Researcher: A proline stands out at this site, set between two cysteines alongside a tyrosine. The target is a GST N-terminal domain-containing protein from Gammaproteobacteria, and the binder is a nanobody.

Target sequence: MKYTLYHMGHCPYCKKVIKHINKLQLDVSYKDLDIHEKLRTELKNGGGKVQVPCLLIEKKGQSAIWMYESQEIINYLS

Starting nanobody: QVQLQESGGGLVQPGGSLRLSCAASGFTIISAYMSWVRQAPGKGLEVVSDIFDEDDLTYYADSVRGRFTISRDNAKNTLYLQMNSLKPEDTAVYYCAKLIWSGASTTIEYRGPGTQVTVSS

Here is the predicted structure of the unmutated complex.
């Protein structure tokens, strides 16, 4: 199971998700849309919209899941 | 009816301190995405600091980090900005604002008339 969080620095909901991840000490990779403009295109192509936070969930043998909405992400990672 | 009213601005010397207040009515700030936004002469709006309601999740612009502190008093429904070690480049009109996050950006839903801060010797 590999987790990647797409986020932005000014995003309050991203901060909520990141705080939750850190509290549980989860292994999550971060992609900051403020640093690399190509990540906006990557997020749109993969998940369907440029919206943060978005959790990319990758599991061997399964299609990737692009999970939007901070509360759903928090609930999933609980 | 939503109202935001800033106070506490003024003239201060470099290195000085000011505390801005923003009285809110028509909504409860504890559940809101609140911010201080400033506009320096001849410049656009800059988000100085914001606070997200439930766990005091805060943001500070790099230019003010370590010098300014955003806070709120939920019983008084009031937002604050403590400004220390003020510099001439902090000279601006400061607005209290209620923000909306729209998935990839912020927008100002409401703001007050602003309060002038002038840092000059």
């Amino acid at each position: 199971m590999k987790y990647t969080l797409y986020h932005m620095g000014h995003c309050p909901y991203c901060k909520k998700v990141i705080k939750h991840i850190n509290k549980l000490q989860l292994d999550v990779s971060y992609k900051d849309l403020d640093i690399h403009e190509k990540l906006r295109t990557e997020l749109k192509n993969g998940g369907g919209k440029v919206q943060v936070p978005c959790l990319l969930i990758e599991k061997k043998g399964q299609s990737a899941i692009w999970m939007y909405e901070s509360q759903e992400i928090i609930n999933y990672l609980s | 009816q939503v109202q935001l009213q800033e106070s506490g601005g003024g003239l201060v010397q470099p290195g000085g301190s000011l505390r801005l207040s923003c009285a809110a009515s028509g909504f409860t700030i504890i559940s809101a995405y609140m911010s201080w936004v400033r506009q320096a002469p001849g410049k656009g709006l800059e988000v100085v600091s914001d606070i997200f309601d439930e766990d005091d999740l805060t943001y500070y612009a790099d230019s003010v980090r370590g010098r300014f502190t955003i806070s709120r008093d939920n019983a008084k429904n009031t937002l604050y900005l403590q400004m220390n070690s003020l510099k001439p480049e902090d000279t601006a009109v400061y607005y209290c604002a209620k923000l909306i996050w729209s998935g990839a950006s912020t927008t100002i839903e409401y703001r007050g008339p602003g309060t002038q801060v002038t840092v000059s010797s």

Numbering runs sequentially along each chain, with no antibody scheme. How do the two meet?

Modeller: The structures and binding effects, however plausible, are all computed rather than measured. That proline, target P12, touches the binder's Y33 in CDR1, F52 in CDR2 and W101 in CDR3. Binder Y33 and Y59 hydrogen-bond to target H10, while W101 and G103 bond to the backbone of target V52. Binder D55, L57 and T58 meet the lysines of a target helix, K15, K16 and K19.

Researcher: Would the Y33W mutant outcompete its parent, the starting design?

Modeller: Yes, plausibly it would. The tyrosine in CDR1 rests against target P12 and hydrogen-bonds to the H10 backbone. Tryptophan gives up that bond but stays on the proline, where its broader ring may be a better match. Y33W is carried forward into the new parent.

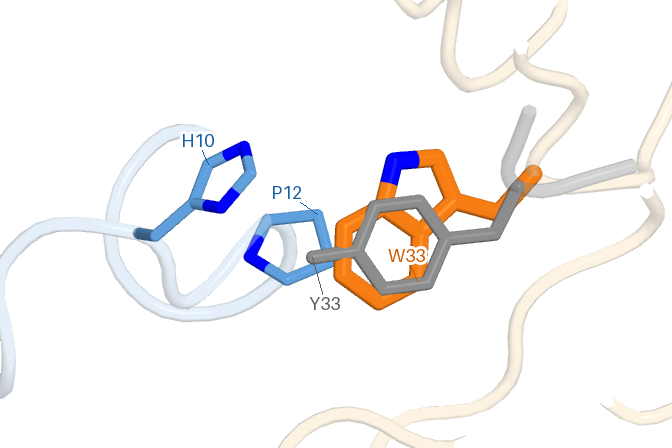
Y33W beside target H10 and P12, with the old side chain gray, the new one orange and target residues blue. Each close-up shows one of several predicted models, with close polar atoms joined by dashes; only those that persist from model to model count as bonds in the text.

Researcher: Should F52Y be considered a gain-of-binding edit?

Modeller: No, it is predicted to lose a great deal of binding. F52 in CDR2 lies against target P12, Y13 and K16, whereas the mutant cannot be placed reliably. The added hydroxyl may lack room or a hydrogen-bond partner, though no dependable structure shows this.

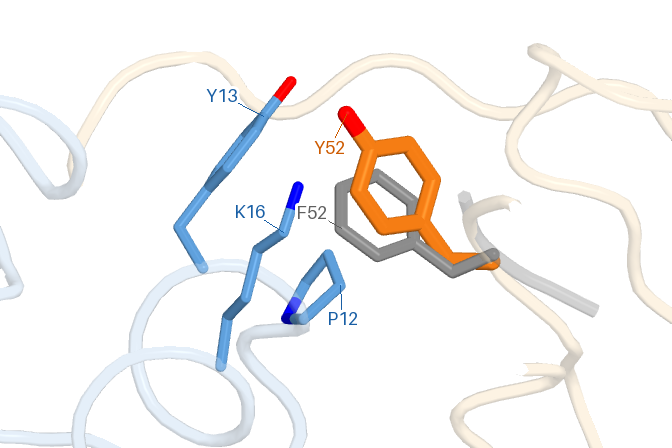
F52Y with target P12, Y13 and K16.

Researcher: Explain what W101S does to binding.

Modeller: It is expected to impair binding severely. This CDR3 tryptophan spans target M8, C11, P12, Y13 and V52, and hydrogen-bonds to the V52 backbone. With serine, no trustworthy bound arrangement emerges. So small a side chain presumably leaves this largely nonpolar surface uncovered.

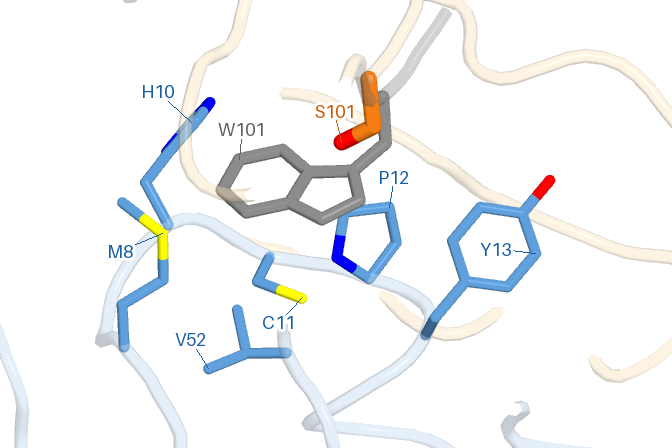
W101S with target M8, H10, C11, P12, Y13 and V52.

Researcher: Would F52V beat the parent to the target?

Modeller: No, it would plausibly lose by a wide margin. The phenylalanine reaches target P12, Y13 and K16, but how the valine mutant sits is uncertain. Valine is also hydrophobic, so I infer that reach or shape matters here too.

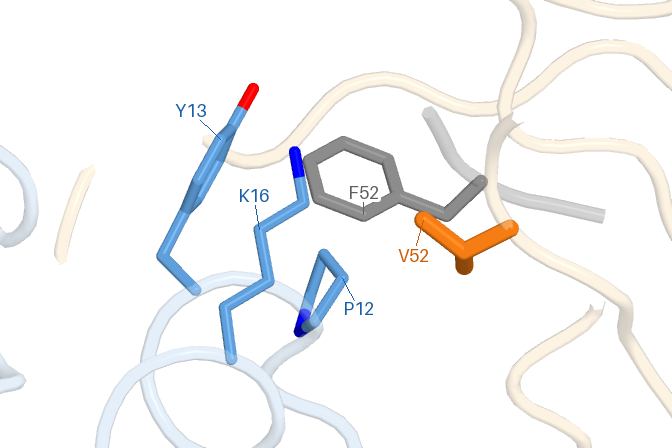
F52V near target P12, Y13 and K16.

Researcher: Does D55L count as a gain in binding?

Modeller: No, predicted binding is about the same. D55 in CDR2 forms a salt bridge with target K19 in the starting design, but only grazes it in the current parent. Leucine makes no lasting contact, so little seems to be lost or gained. The parent keeps D55.

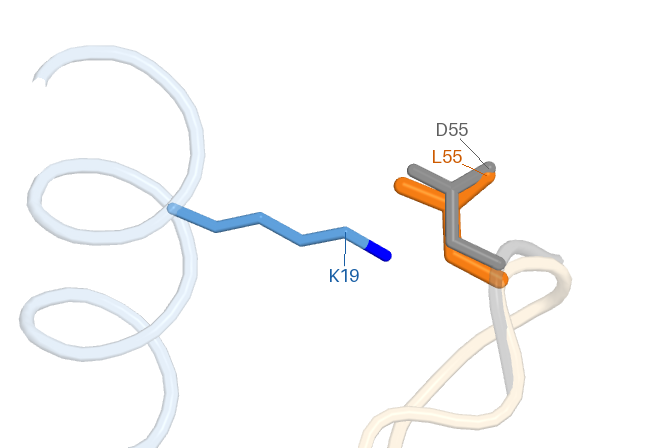
D55L with target K19.

Researcher: What does F52S do to binding?

Modeller: It sharply weakens modelled binding. The ring that meets target P12, Y13 and K16 gives way to a small polar group, and the mutant has no convincing placement. Serine probably supplies too little nonpolar surface to cover the proline and tyrosine.

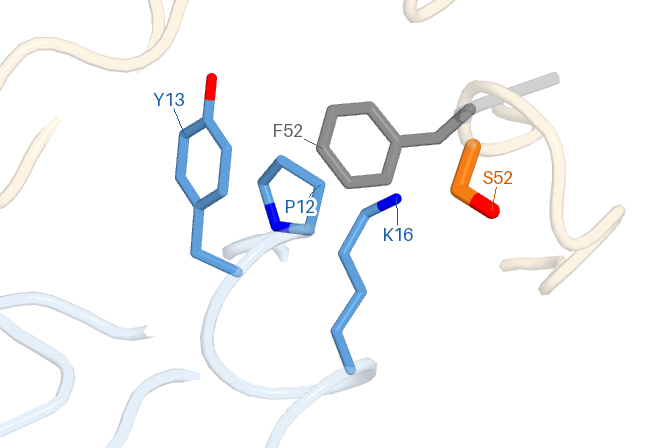
F52S beside target P12, Y13 and K16.

Researcher: Would the Y59D mutant outcompete the parent?

Modeller: Yes, it is predicted to. Y59 in CDR2 leans on target H10, while the aspartate forms a salt bridge with target K15 instead. A negative charge seems to suit this lysine-rich helix face. The parent becomes Y33W/Y59D.

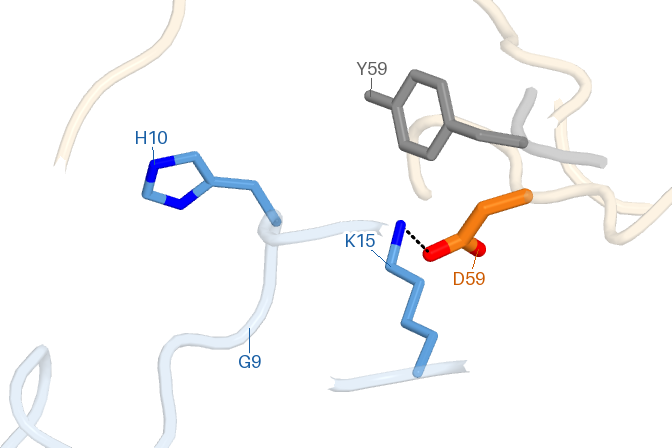
Y59D with target G9, H10 and K15.

Researcher: Is F52I a gain-of-binding edit?

Modeller: No, computed binding falls. Isoleucine keeps the phenylalanine's contacts with target P12 and Y13 but drops the one with K16. It offers nonpolar bulk, yet its branching next to the backbone may fit this surface less well than a flat ring does.

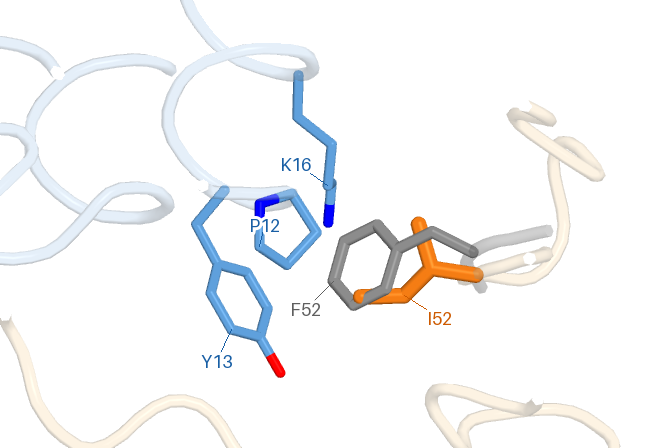
F52I with target P12, Y13 and K16.

Researcher: Explain the effect of W33I on binding.

Modeller: The prediction is a large loss. Binder W33 covers target P12, and with isoleucine the complex is too uncertain to read contacts from. Both tyrosine and tryptophan sit against that proline, which suggests that it favors an aromatic face here, as proline rings often do.

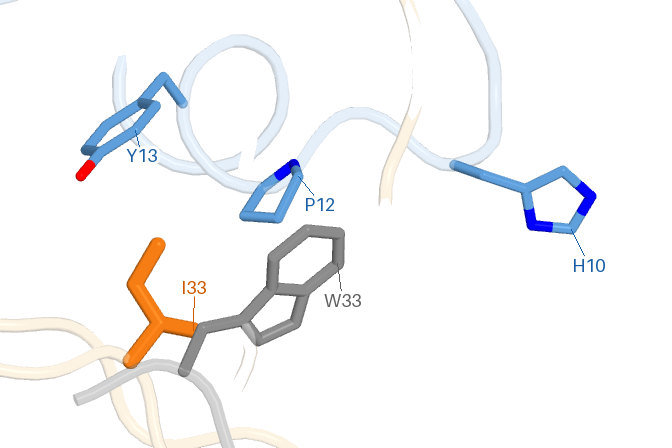
W33I with target H10, P12 and Y13.

Researcher: Would D53Y win against the parent?

Modeller: No, plausibly it would fall far behind. In the parent, D53 in CDR2 lies along target K16 and forms a salt bridge with it. The mutant has no reliable bound position. Tyrosine removes the charge and adds bulk, and either could be responsible.

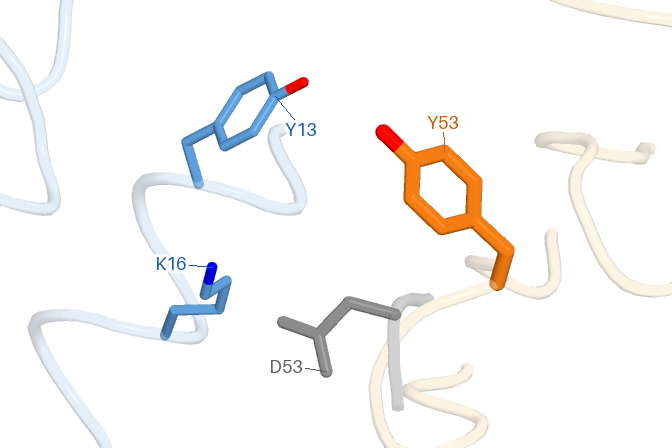
D53Y with target Y13 and K16.

Researcher: Should D59I be considered a gain of binding?

Modeller: No, predicted binding drops steeply. Isoleucine still touches target K15 but cannot form the aspartate's salt bridge. Together with Y59D, this suggests that pairing with the lysine's charge is worth more than simply lying beside it.

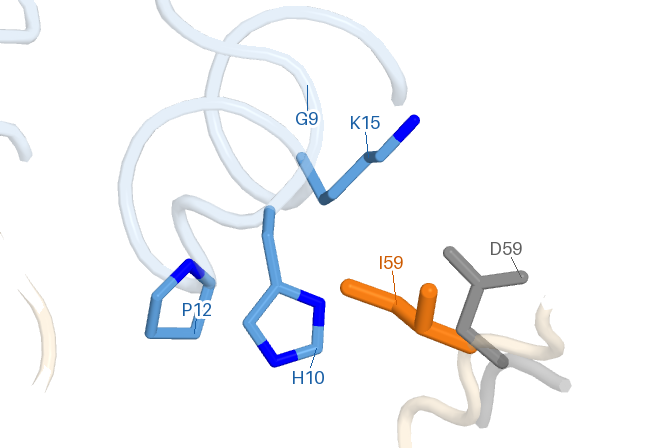
D59I with target G9, H10, P12 and K15.

Researcher: How does A104I affect binding?

Modeller: It enhances predicted binding. The alanine in CDR3 only brushes target M8, R40 and V50, while isoleucine settles against all of them. The larger side chain probably fills space beside the methionine, the valine and the aliphatic stretch of the arginine. The parent is now Y33W/Y59D/A104I.

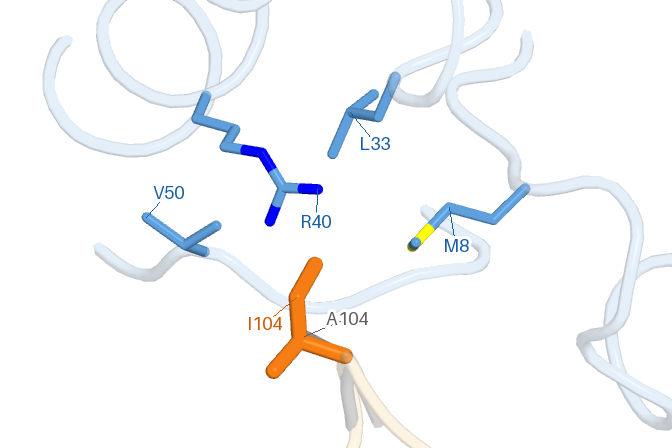
A104I with target M8, L33, R40 and V50.

Researcher: Would the F52W mutant outcompete this parent?

Modeller: No, it is expected to lose heavily. In this parent, F52 contacts target P12 and Y13. Tryptophan keeps both and adds K16, so the contacts alone don't explain the loss. Perhaps the bigger ring disturbs how the neighbouring loops sit.

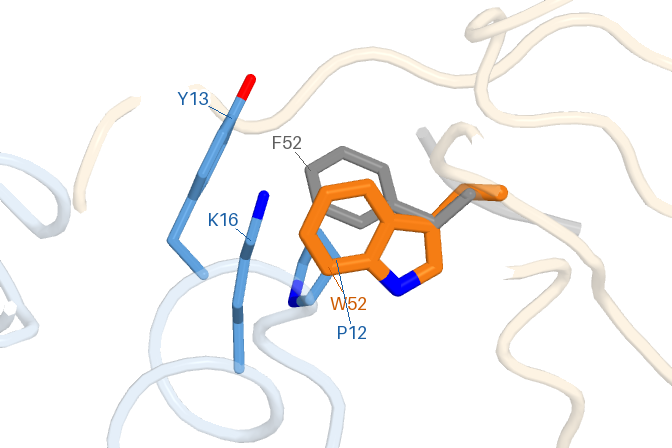
F52W near target P12, Y13 and K16.

Researcher: Does F52L gain binding?

Modeller: No, the modelled effect is neutral. Leucine meets target P12 and Y13 just as phenylalanine does, so an aromatic ring appears dispensable here. Unlike valine and isoleucine, leucine branches farther from the backbone, which may let it fill similar space without tyrosine's hydroxyl or tryptophan's bulk. The parent keeps F52.

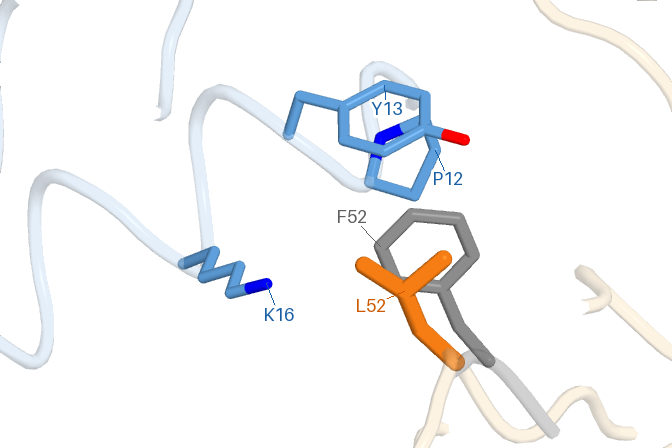
F52L beside target P12, Y13 and K16.

Researcher: Explain what D50P does to binding.

Modeller: It impairs computed binding. Neither aspartate nor proline at this CDR2 position has a persistent contact with the target, so the cause is probably indirect. Proline restricts the backbone and removes an amide hydrogen, which could distort the segment leading to binder F52 and D53.

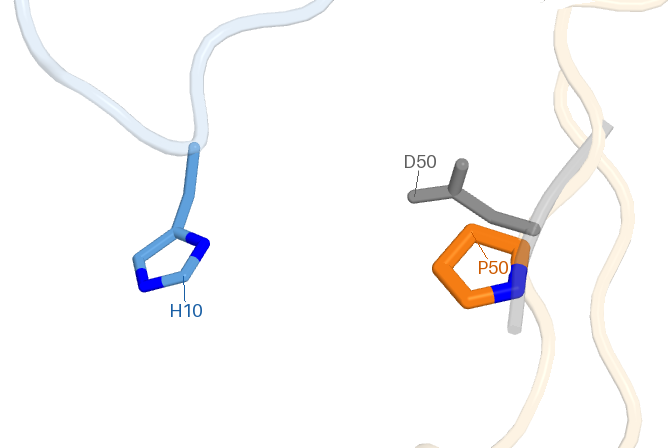
D50P with target H10.

Researcher: Would I104F outcompete the parent?

Modeller: No, plausibly it would lose. Phenylalanine retains the isoleucine's contacts with target M8, R40 and V50 and also reaches target L33, so no missing contact accounts for the result. A rigid, flat ring may suit this patch less well than a compact aliphatic chain. I104 stays.

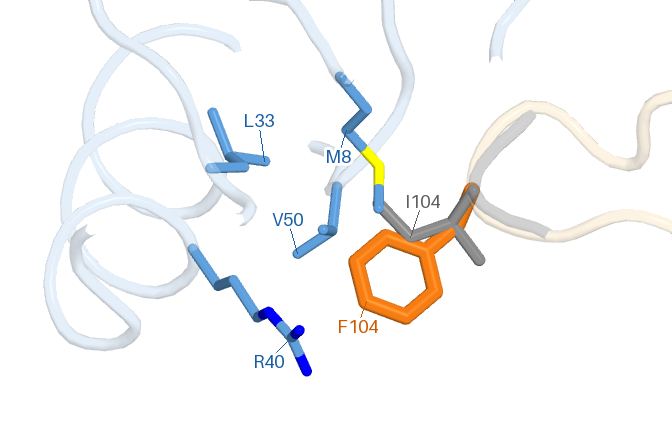
I104F with target M8, L33, R40 and V50.

Researcher: Which design is best overall?

Modeller: The Y33W/Y59D/A104I mutant. It is predicted to bind far better than the starting nanobody, and its interface is modelled with confidence.

Final sequence: QVQLQESGGGLVQPGGSLRLSCAASGFTIISAWMSWVRQAPGKGLEVVSDIFDEDDLTDYADSVRGRFTISRDNAKNTLYLQMNSLKPEDTAVYYCAKLIWSGISTTIEYRGPGTQVTVSS

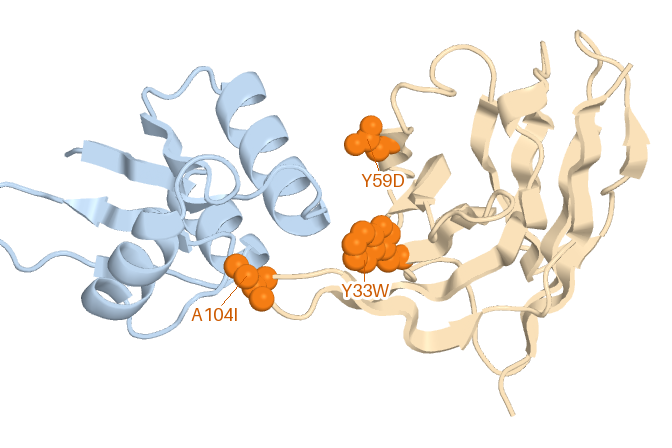
The whole final complex, with the target pale blue, the binder pale orange and the Y33W/Y59D/A104I side chains as orange spheres.

Researcher: What does this target want from a binder?

Modeller: The predictions favor a closely fitted nonpolar cover over target P12 and Y13. That means an aromatic at binder position 33, with tryptophan ahead of tyrosine, and phenylalanine or leucine at 52. Binder W101 covers the adjoining surface and, with G103, hydrogen-bonds to the backbone of target V52. At binder position 104, the medium-sized isoleucine suits target M8, R40 and V50 better than alanine or phenylalanine does.

Beside that core, they favor negative charges paired with the helix lysines: binder D53 with target K16, and binder D59 with target K15, which binder L57 also touches. The charge at binder position 55 appears to matter little.

They disfavor replacing those paired aspartates with bulky uncharged residues, shrinking either interface tryptophan, and putting proline at binder position 50. At 52, they argue against small or polar side chains, branching next to the backbone, and anything larger than phenylalanine. At both 52 and 104, a bigger residue reaches more of the target yet lowers predicted binding, so fit seems a better guide than added contact.